Scientist: Which surface of the target does this antibody Fv cover?

Colleague: A patch of helices and adjoining loops on gacY, a Rho GTPase-activating protein from Dictyostelium discoideum. The structures and binding changes here are a computer model's predictions, not observations.

Scientist: The target sequence is: APLEDVINRPDNPGEIPVLFEKGIAYLSRRGLQVEGLFRLSGANSQIKSLRQGFDQGEDVDLEDVEDVHTVAGLLKLYLRELPSPLFPFDLYSSFIEISKGEQTKPQKVESLKLLLSLLPPANKALSKHLFKFLGKVIENSSVNKMNSVNLSIVFAPNLLKDKEGNVMDAVADAQFVNQVVQLILDNINILF

The starting binder is: VH: QVQLVQSGAEVKKPGSSVKVSCKASGGTFSDYAMNWVRQAPGQGLEWIGQIIPIFGTANYNAKFQGRVTITVDKSTTTAYMELSSLRSEDTAVYFCARGPYYDFHSGYFDYWGQGTTVTVSS VL: DIQMTQSPSSLSASVGDRVTITCKASQDISSYVAWYQQKPGKAPKFLIYAASSLQSGVPDRFSGSGSGTDFTLTISSLQPEDFATYFCQQYDSYPYTFGQGTKLEIK

Predicted starting complex, target first:
């Protein structure tokens, strides 16, 4: 379902999907010190089952989940399956041009600030919660081994993609998609 | 067309190490996980571990943890698997096998190398 | 680790026969199963993913089914080139594991 529809459901009281609210809470308590968070895989069948529970409006209790990587995978799956990516299709080219451009990093950060301000309200809210949490993951990277480079690689394909879905263009753009997400991750306090 | 070409057969003594290479061509090297799977004579298949070249870090079957190192050289699109402290039960054909990574419909191996026979005998 | 148990371990069949090979997982793995064919001295050949999805180029006499713990590979009309060993593999969770194999021999 589209992000805006999810946040307007009666069983979703907050400004972000309840799946994300519960997932971030779980990972804040149990995941920050776990090696390979978001890089390592949880059980695909359990991730699918949890996703179906949230989709059906069930009161899913993540505290029963023993494998931290399953909850991390749940968050990634949600982002990947959004009908329109968190960073919407019509802004894809704008994000990519920032990473391709010859501007200095401070100039690129100012461009990102403007571009992020153009996100729809639901997307903006989810981005803020997600990236603030990823900032905490980065703060713990000496233990969990997940720095901004690693997180950008993991999250970039889940955050933005070309609407045309052209495999050749996606391969050609992959490094720039990773780079722009890394730039966001390196500047979370300024951008959010 | 995707191709995975492995290094040639090896004969090794117990206690030594072997390093098998797997060169990929005809596809995007860094977008896929490279897996290593072995098959002892007359036996089934055993997953050793994987590396995703873009991360440069590996994930190992616990059975091999401490004895195996999987690496990549992105410039030559080549993956390597090094197995140390060899014993006679490590005699097997070692395959590299490619598959999509971090996709919830992935974890299968769509292209395989031809295999590298490693014989451990005194 | 998730154990994958294939049955039978071997079987004999004639060209034209319908053959069924089963694979049982030690826990619910939804549909995260792949099937491979291996001929002597060769690498495995990828046939099926997601329990039932046929890889491009694989003859349609091959089919897969199952969900949860019980999975089958079916060859609807056996051909001479189908005599081989068949493996199932789970990719639900690490470590990835294979069944012991089923050797399909000519009768």

Colleague: HC and LC mark the binder's heavy and light chains, each numbered sequentially. Residues without either label belong to the target.

Scientist: Take tryptophan in place of both HC His105 and LC Tyr94. Does that mutant lose or gain predicted affinity?

Colleague: The histidine has no steady contact, and the tyrosine rests against Ser41. The mutant loses predicted affinity, so the start remains the running best. HC Trp105 meets Lys76, Leu77 and Arg80, and LC Trp94 keeps Ser41. However, the binder shifts, separating HC Phe55 from Ile153 and HC Phe104 from Gly73 and Lys76, which may explain the loss.

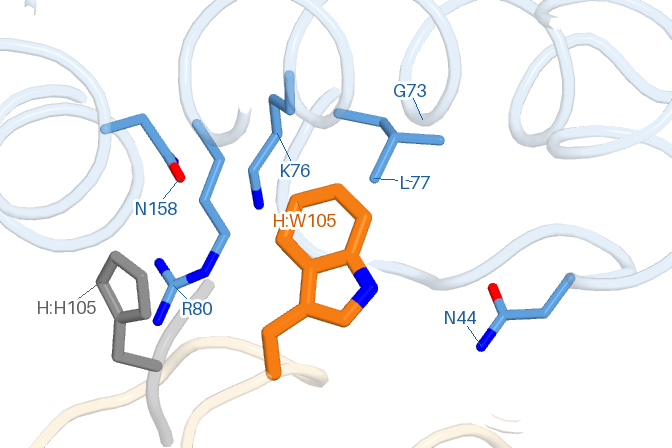
Tryptophan (orange) in place of HC His105 (gray), with target Lys76, Leu77 and Arg80 in blue and the old binder overlaid on the new pose. These views use one predicted model apiece and draw its polar contacts as dashes; the discussion ignores those that don't recur across predictions.

Scientist: Does tryptophan in place of HC Phe104, with glutamate in place of HC His105, hurt or help?

Colleague: The phenylalanine lies against Ile47, Gly73, Lys76 and Leu77, while the histidine lacks a partner. The pair helps predicted binding slightly and becomes the running best. HC Trp104 keeps Lys76 and Leu77 and adds a backbone hydrogen bond with Asn44. HC Glu105 forms a salt bridge with Lys48, perhaps offsetting one lost between HC Asp103 and Arg80.

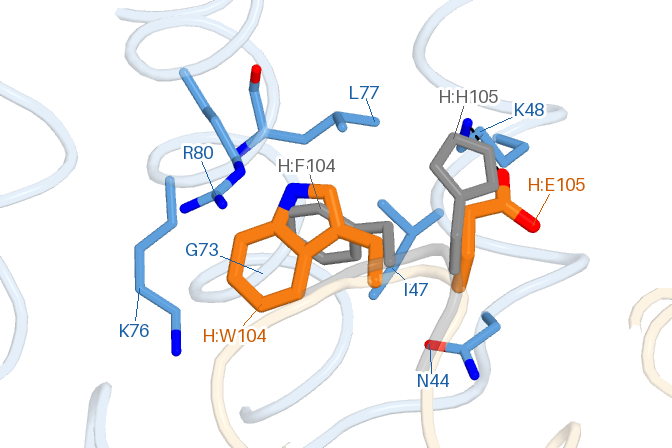
Tryptophan and glutamate in place of HC Phe104 and HC His105, with Asn44, Lys48, Lys76 and Leu77.

Scientist: With tyrosine in place of HC Ile52, phenylalanine in place of HC Trp104 and tryptophan in place of HC Glu105, should it bind more or less avidly?

Colleague: The isoleucine has no regular contact, and the other two hold those just described. Far less avidly, the model suggests, so none is kept. No reliable pose emerges, so contacts cannot explain why.

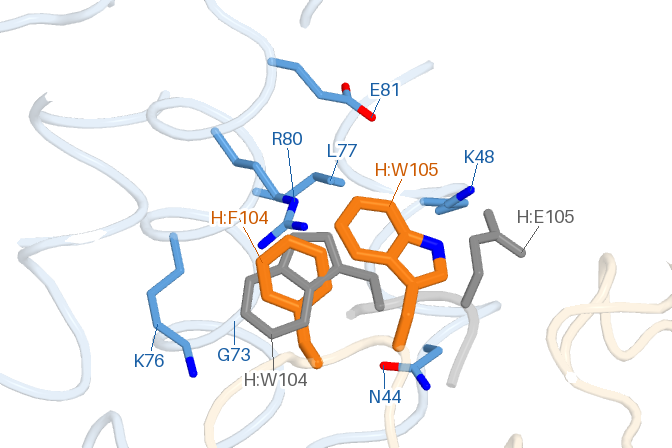
Phenylalanine and tryptophan in place of HC Trp104 and HC Glu105, with Lys48, Lys76, Leu77 and Arg80.

Scientist: Is predicted affinity lost or gained with tyrosine in place of HC Asp31?

Colleague: That aspartate holds nothing steadily. There is no real gain or loss in the prediction, and the running best stands. The tyrosine reaches Ala174, but HC Trp104 lets go of Asn44 and Lys76, so the changes may cancel.

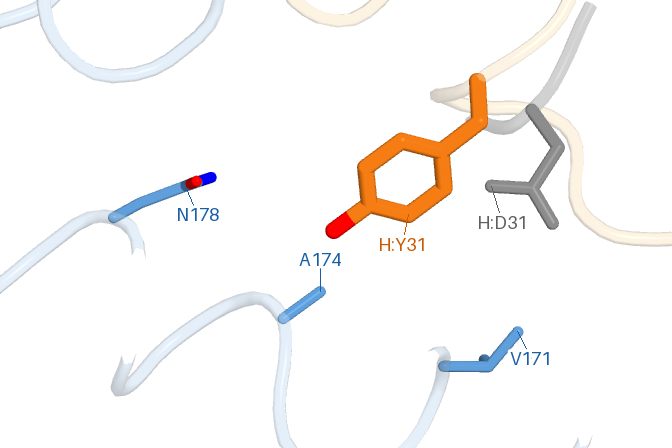
Tyrosine in place of HC Asp31, with Val171, Ala174 and Asn178.

Scientist: Say whether leucine in place of HC Trp104 hurts or helps.

Colleague: The tryptophan touches Lys76 and Leu77 and bonds with Asn44. Leucine probably hurts modelled binding and is dropped. It keeps the backbone bond and contacts Asn44, Ile47 and Leu77, but not Lys76. A broad aromatic ring may cover this helical surface better.

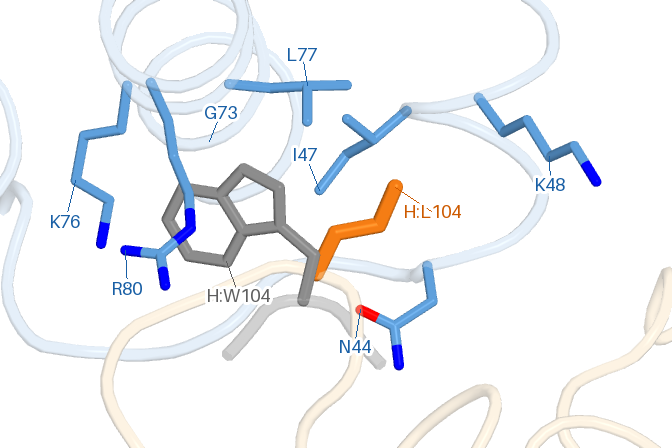
Leucine in place of HC Trp104, with Asn44, Ile47, Lys76 and Leu77.

Scientist: More or less avid, then, with glutamine in place of HC Glu105?

Colleague: The glutamate pairs with Lys48. Predicted binding is slightly less avid, so glutamate stays. Glutamine, similar in size but neutral, only grazes Asn44 and Leu77, suggesting that the charge contributes here.

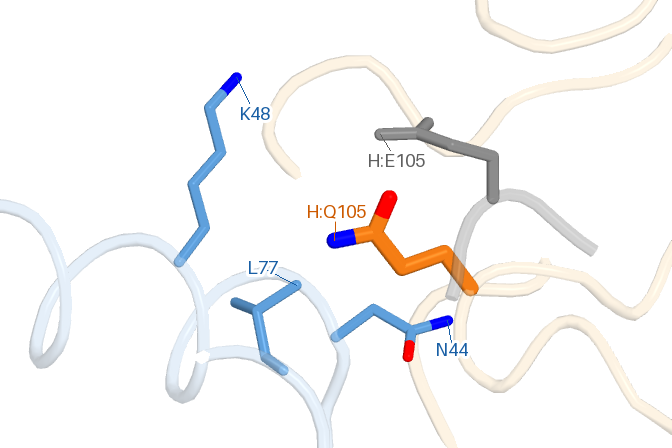
Glutamine in place of HC Glu105, with Asn44, Lys48 and Leu77.

Scientist: Does predicted affinity fall or rise with isoleucine in place of HC Asn59 and histidine in place of LC Asp92?

Colleague: The asparagine touches Leu40. The aspartate hydrogen-bonds to the backbone of Asn44 and Ser45 and to the Ser45 side chain. Predicted affinity falls sharply, and both mutations are discarded. There is no trustworthy pose to inspect. Disrupting those hydrogen bonds is a plausible cause, but either mutation could be responsible.

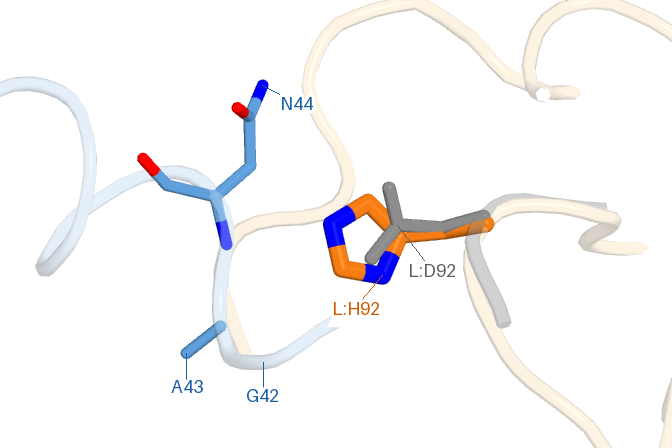
Histidine in place of LC Asp92, with Gly42, Ala43 and Asn44 and the old binder overlaid on the new pose.

Scientist: Does phenylalanine in place of HC Trp104, with aspartate in place of HC Glu105, hurt or help?

Colleague: The outgoing pair engages Asn44, Lys48, Lys76 and Leu77. The change helps computed binding slightly and gives a new running best. HC Phe104 spreads over Ile47, Gly73, Lys76, Leu77 and Arg80, while HC Asp105 forms a salt bridge with Arg80. The smaller ring and shorter acid may fit better together.

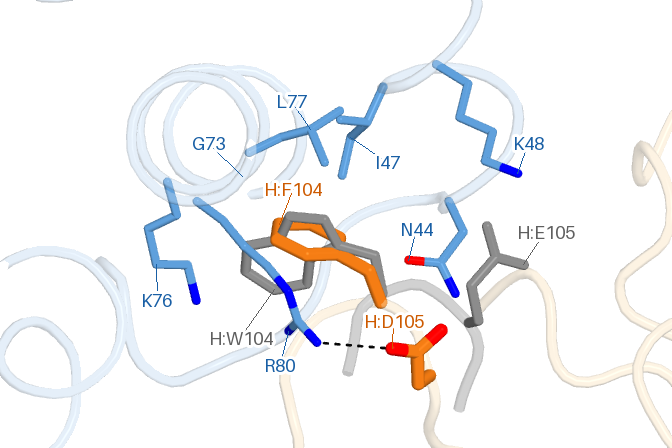
Phenylalanine and aspartate in place of HC Trp104 and HC Glu105, with Ile47, Lys48, Leu77 and Arg80.

Scientist: Consider tryptophan in place of HC Asp105, aspartate in place of HC Ser106 and serine in place of HC Gly107. More or less avid?

Colleague: The old aspartate pairs with Arg80, the serine brushes Asn44, and the glycine has no stable contact. Apparently neither: predicted binding looks unchanged, so the running best holds. The tryptophan meets Asn44, Leu77 and Arg80, while its two new neighbors find no partner. Added packing may balance the lost salt bridges, including one from HC Asp103 to Lys76.

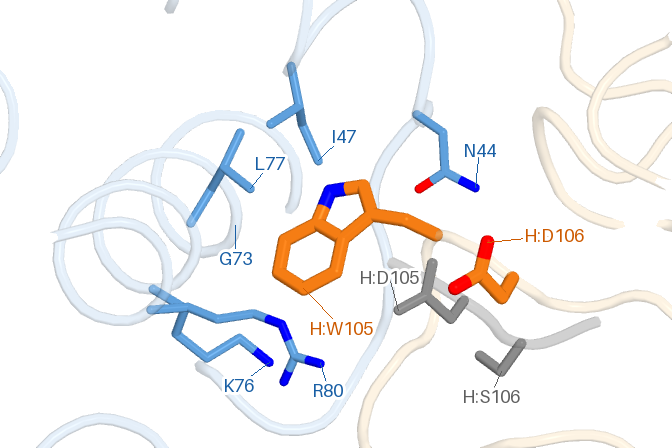
Tryptophan and aspartate in place of HC Asp105 and HC Ser106, with Asn44, Leu77 and Arg80.

Scientist: Is there a loss or gain with tryptophan in place of HC Asp105 and glutamate in place of LC Ser30?

Colleague: Their present partners are Arg80 and Ser45, respectively. Predicted affinity probably drops, so neither is adopted. The tryptophan lies against Asn44, Lys48 and Leu77, and the glutamate keeps Ser45 and adds a salt bridge with Lys48. HC Phe104 loses Ile47, but the contacts offer no clear explanation.

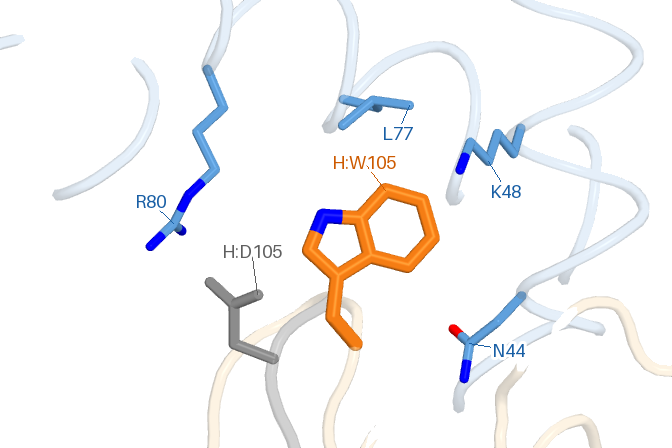
Tryptophan in place of HC Asp105, with Asn44, Lys48, Leu77 and Arg80.

Scientist: Say whether glutamate in place of HC Asp105 hurts or helps.

Colleague: Again the aspartate starts out paired with Arg80. The mutation hurts predicted binding slightly and is set aside. Glutamate merely skims Asn44 and forms no salt bridge. With the charge unchanged, the acid's length seems to matter beside HC Phe104.

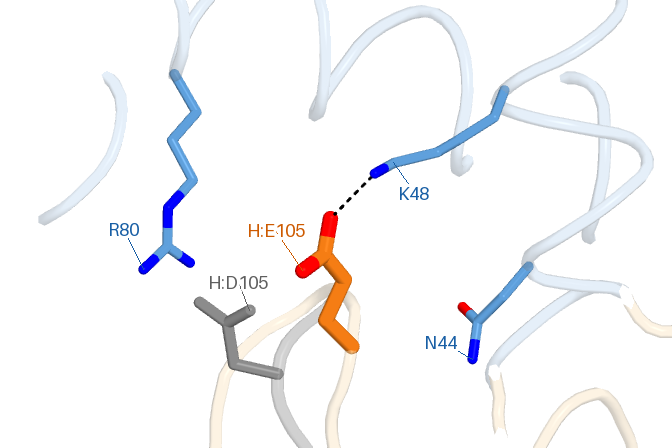
Glutamate in place of HC Asp105, with Asn44, Lys48 and Arg80.

Scientist: With glutamate in place of HC Thr57 and tryptophan in place of HC Asp105, should it bind more or less avidly?

Colleague: The threonine touches and hydrogen-bonds to Arg39, and the aspartate holds Arg80. More avidly, by the prediction, and this becomes the running best. HC Trp105 covers Asn44, Lys48 and Leu77. HC Glu57 rests against the positive Arg39, though near the like-charged Glu35. Broader packing and attraction to Arg39 might contribute, but neither mutation can take the credit alone.

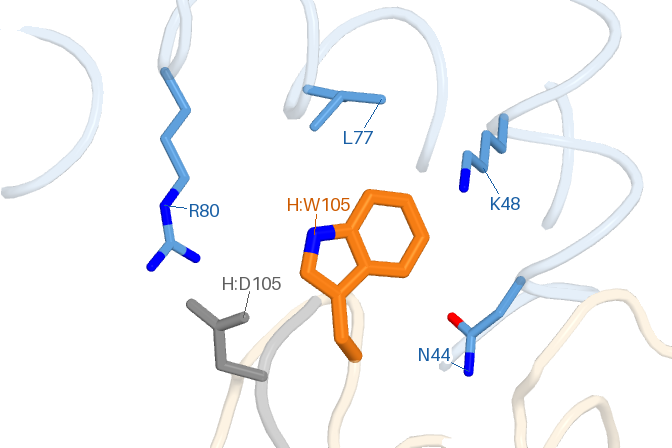
Tryptophan in place of HC Asp105, shown with Asn44, Lys48, Leu77 and Arg80.

Scientist: Does the mutant with threonine in place of both HC Glu57 and HC Ser106 lose or gain predicted affinity?

Colleague: The glutamate contacts Arg39, and the serine just reaches Asn44. Neither loss nor gain is predicted, so the running best stays. HC Thr57 regains its hydrogen bond to Arg39, and HC Thr106 makes a backbone bond with Asn44. Either the glutamate matters little or these bonds compensate.

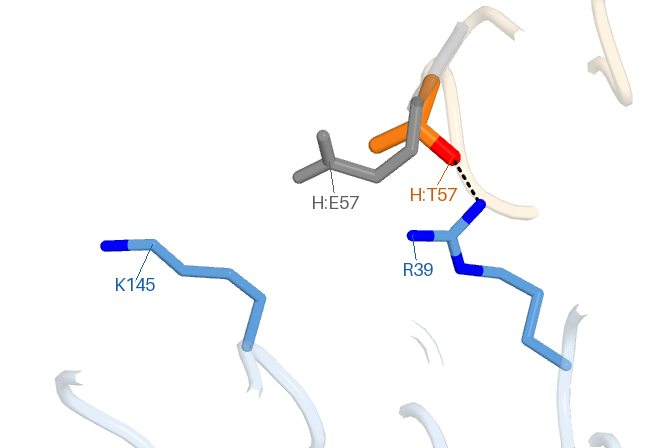
Threonine in place of HC Glu57, with Arg39 and Lys145.

Scientist: Does threonine in place of HC Glu57 hurt or help alongside aspartate in place of LC Ser30?

Colleague: The old residues touch Arg39 and Ser45, respectively. It does neither in the model, and nothing is carried forward. The threonine bonds to Arg39, while the aspartate keeps Ser45 and pairs with Lys48. That salt bridge may add little, since charges must shed water to meet.

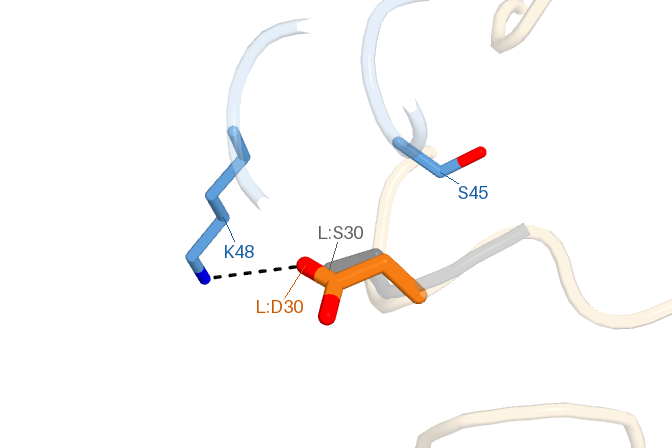
Aspartate in place of LC Ser30, with Ser45 and Lys48.

Scientist: More or less avid with threonine in place of HC Glu57 and tryptophan in place of HC Asn59?

Colleague: The glutamate sits against Arg39 and the asparagine against Leu40. Predicted binding is far less avid, and the mutant is rejected. Its pose is too uncertain to read. Since the threonine is tolerated in other mutants, I suspect tryptophan is too bulky beside Leu40.

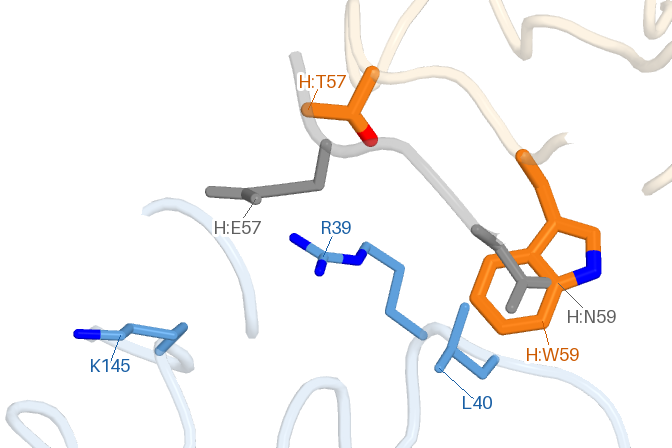
Threonine and tryptophan in place of HC Glu57 and HC Asn59, with Arg39, Leu40 and Lys145.

Scientist: Which design is best overall?

Colleague: The one with glutamate in place of the original HC Thr57 and tryptophan in place of HC His105. It is predicted to bind far better than the start, with moderate confidence in its interface.

Its sequence is: VH: QVQLVQSGAEVKKPGSSVKVSCKASGGTFSDYAMNWVRQAPGQGLEWIGQIIPIFGEANYNAKFQGRVTITVDKSTTTAYMELSSLRSEDTAVYFCARGPYYDFWSGYFDYWGQGTTVTVSS VL: DIQMTQSPSSLSASVGDRVTITCKASQDISSYVAWYQQKPGKAPKFLIYAASSLQSGVPDRFSGSGSGTDFTLTISSLQPEDFATYFCQQYDSYPYTFGQGTKLEIK

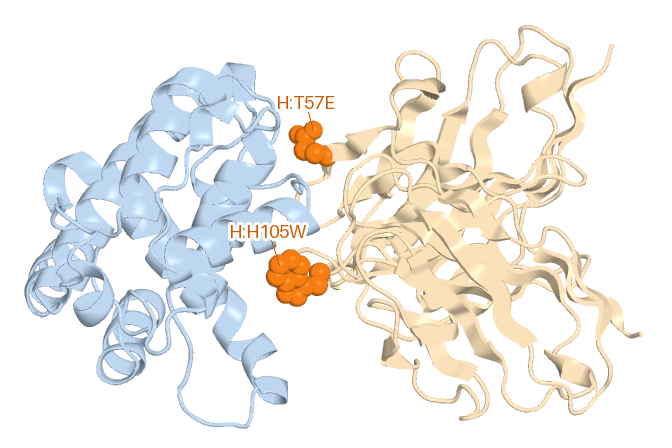
The final complex, with the target pale blue, the binder pale orange and side chains that differ from the start as orange spheres.

Scientist: So what does this target want from a binder?

Colleague: The predictions favor an aromatic ring at HC 104 against Lys76 and Leu77, with leucine probably poorer. HC 105 can take an acid that reaches Lys48 or Arg80, or a tryptophan over Asn44, Lys48 and Leu77, though mutants carrying that tryptophan fare very differently depending on their other mutations. HC 57 accepts glutamate or threonine beside Arg39.

The favored models also retain hydrophobic HC Ile54 and HC Phe55 around Ile153, and the hydrogen bonds from LC Asp92 to Asn44 and Ser45. An acid at LC 30 brings no evident benefit. The predictions argue for keeping HC Ile52, HC Asn59 and LC Asp92, since every mutant that replaces one does far worse, although none changes it in isolation.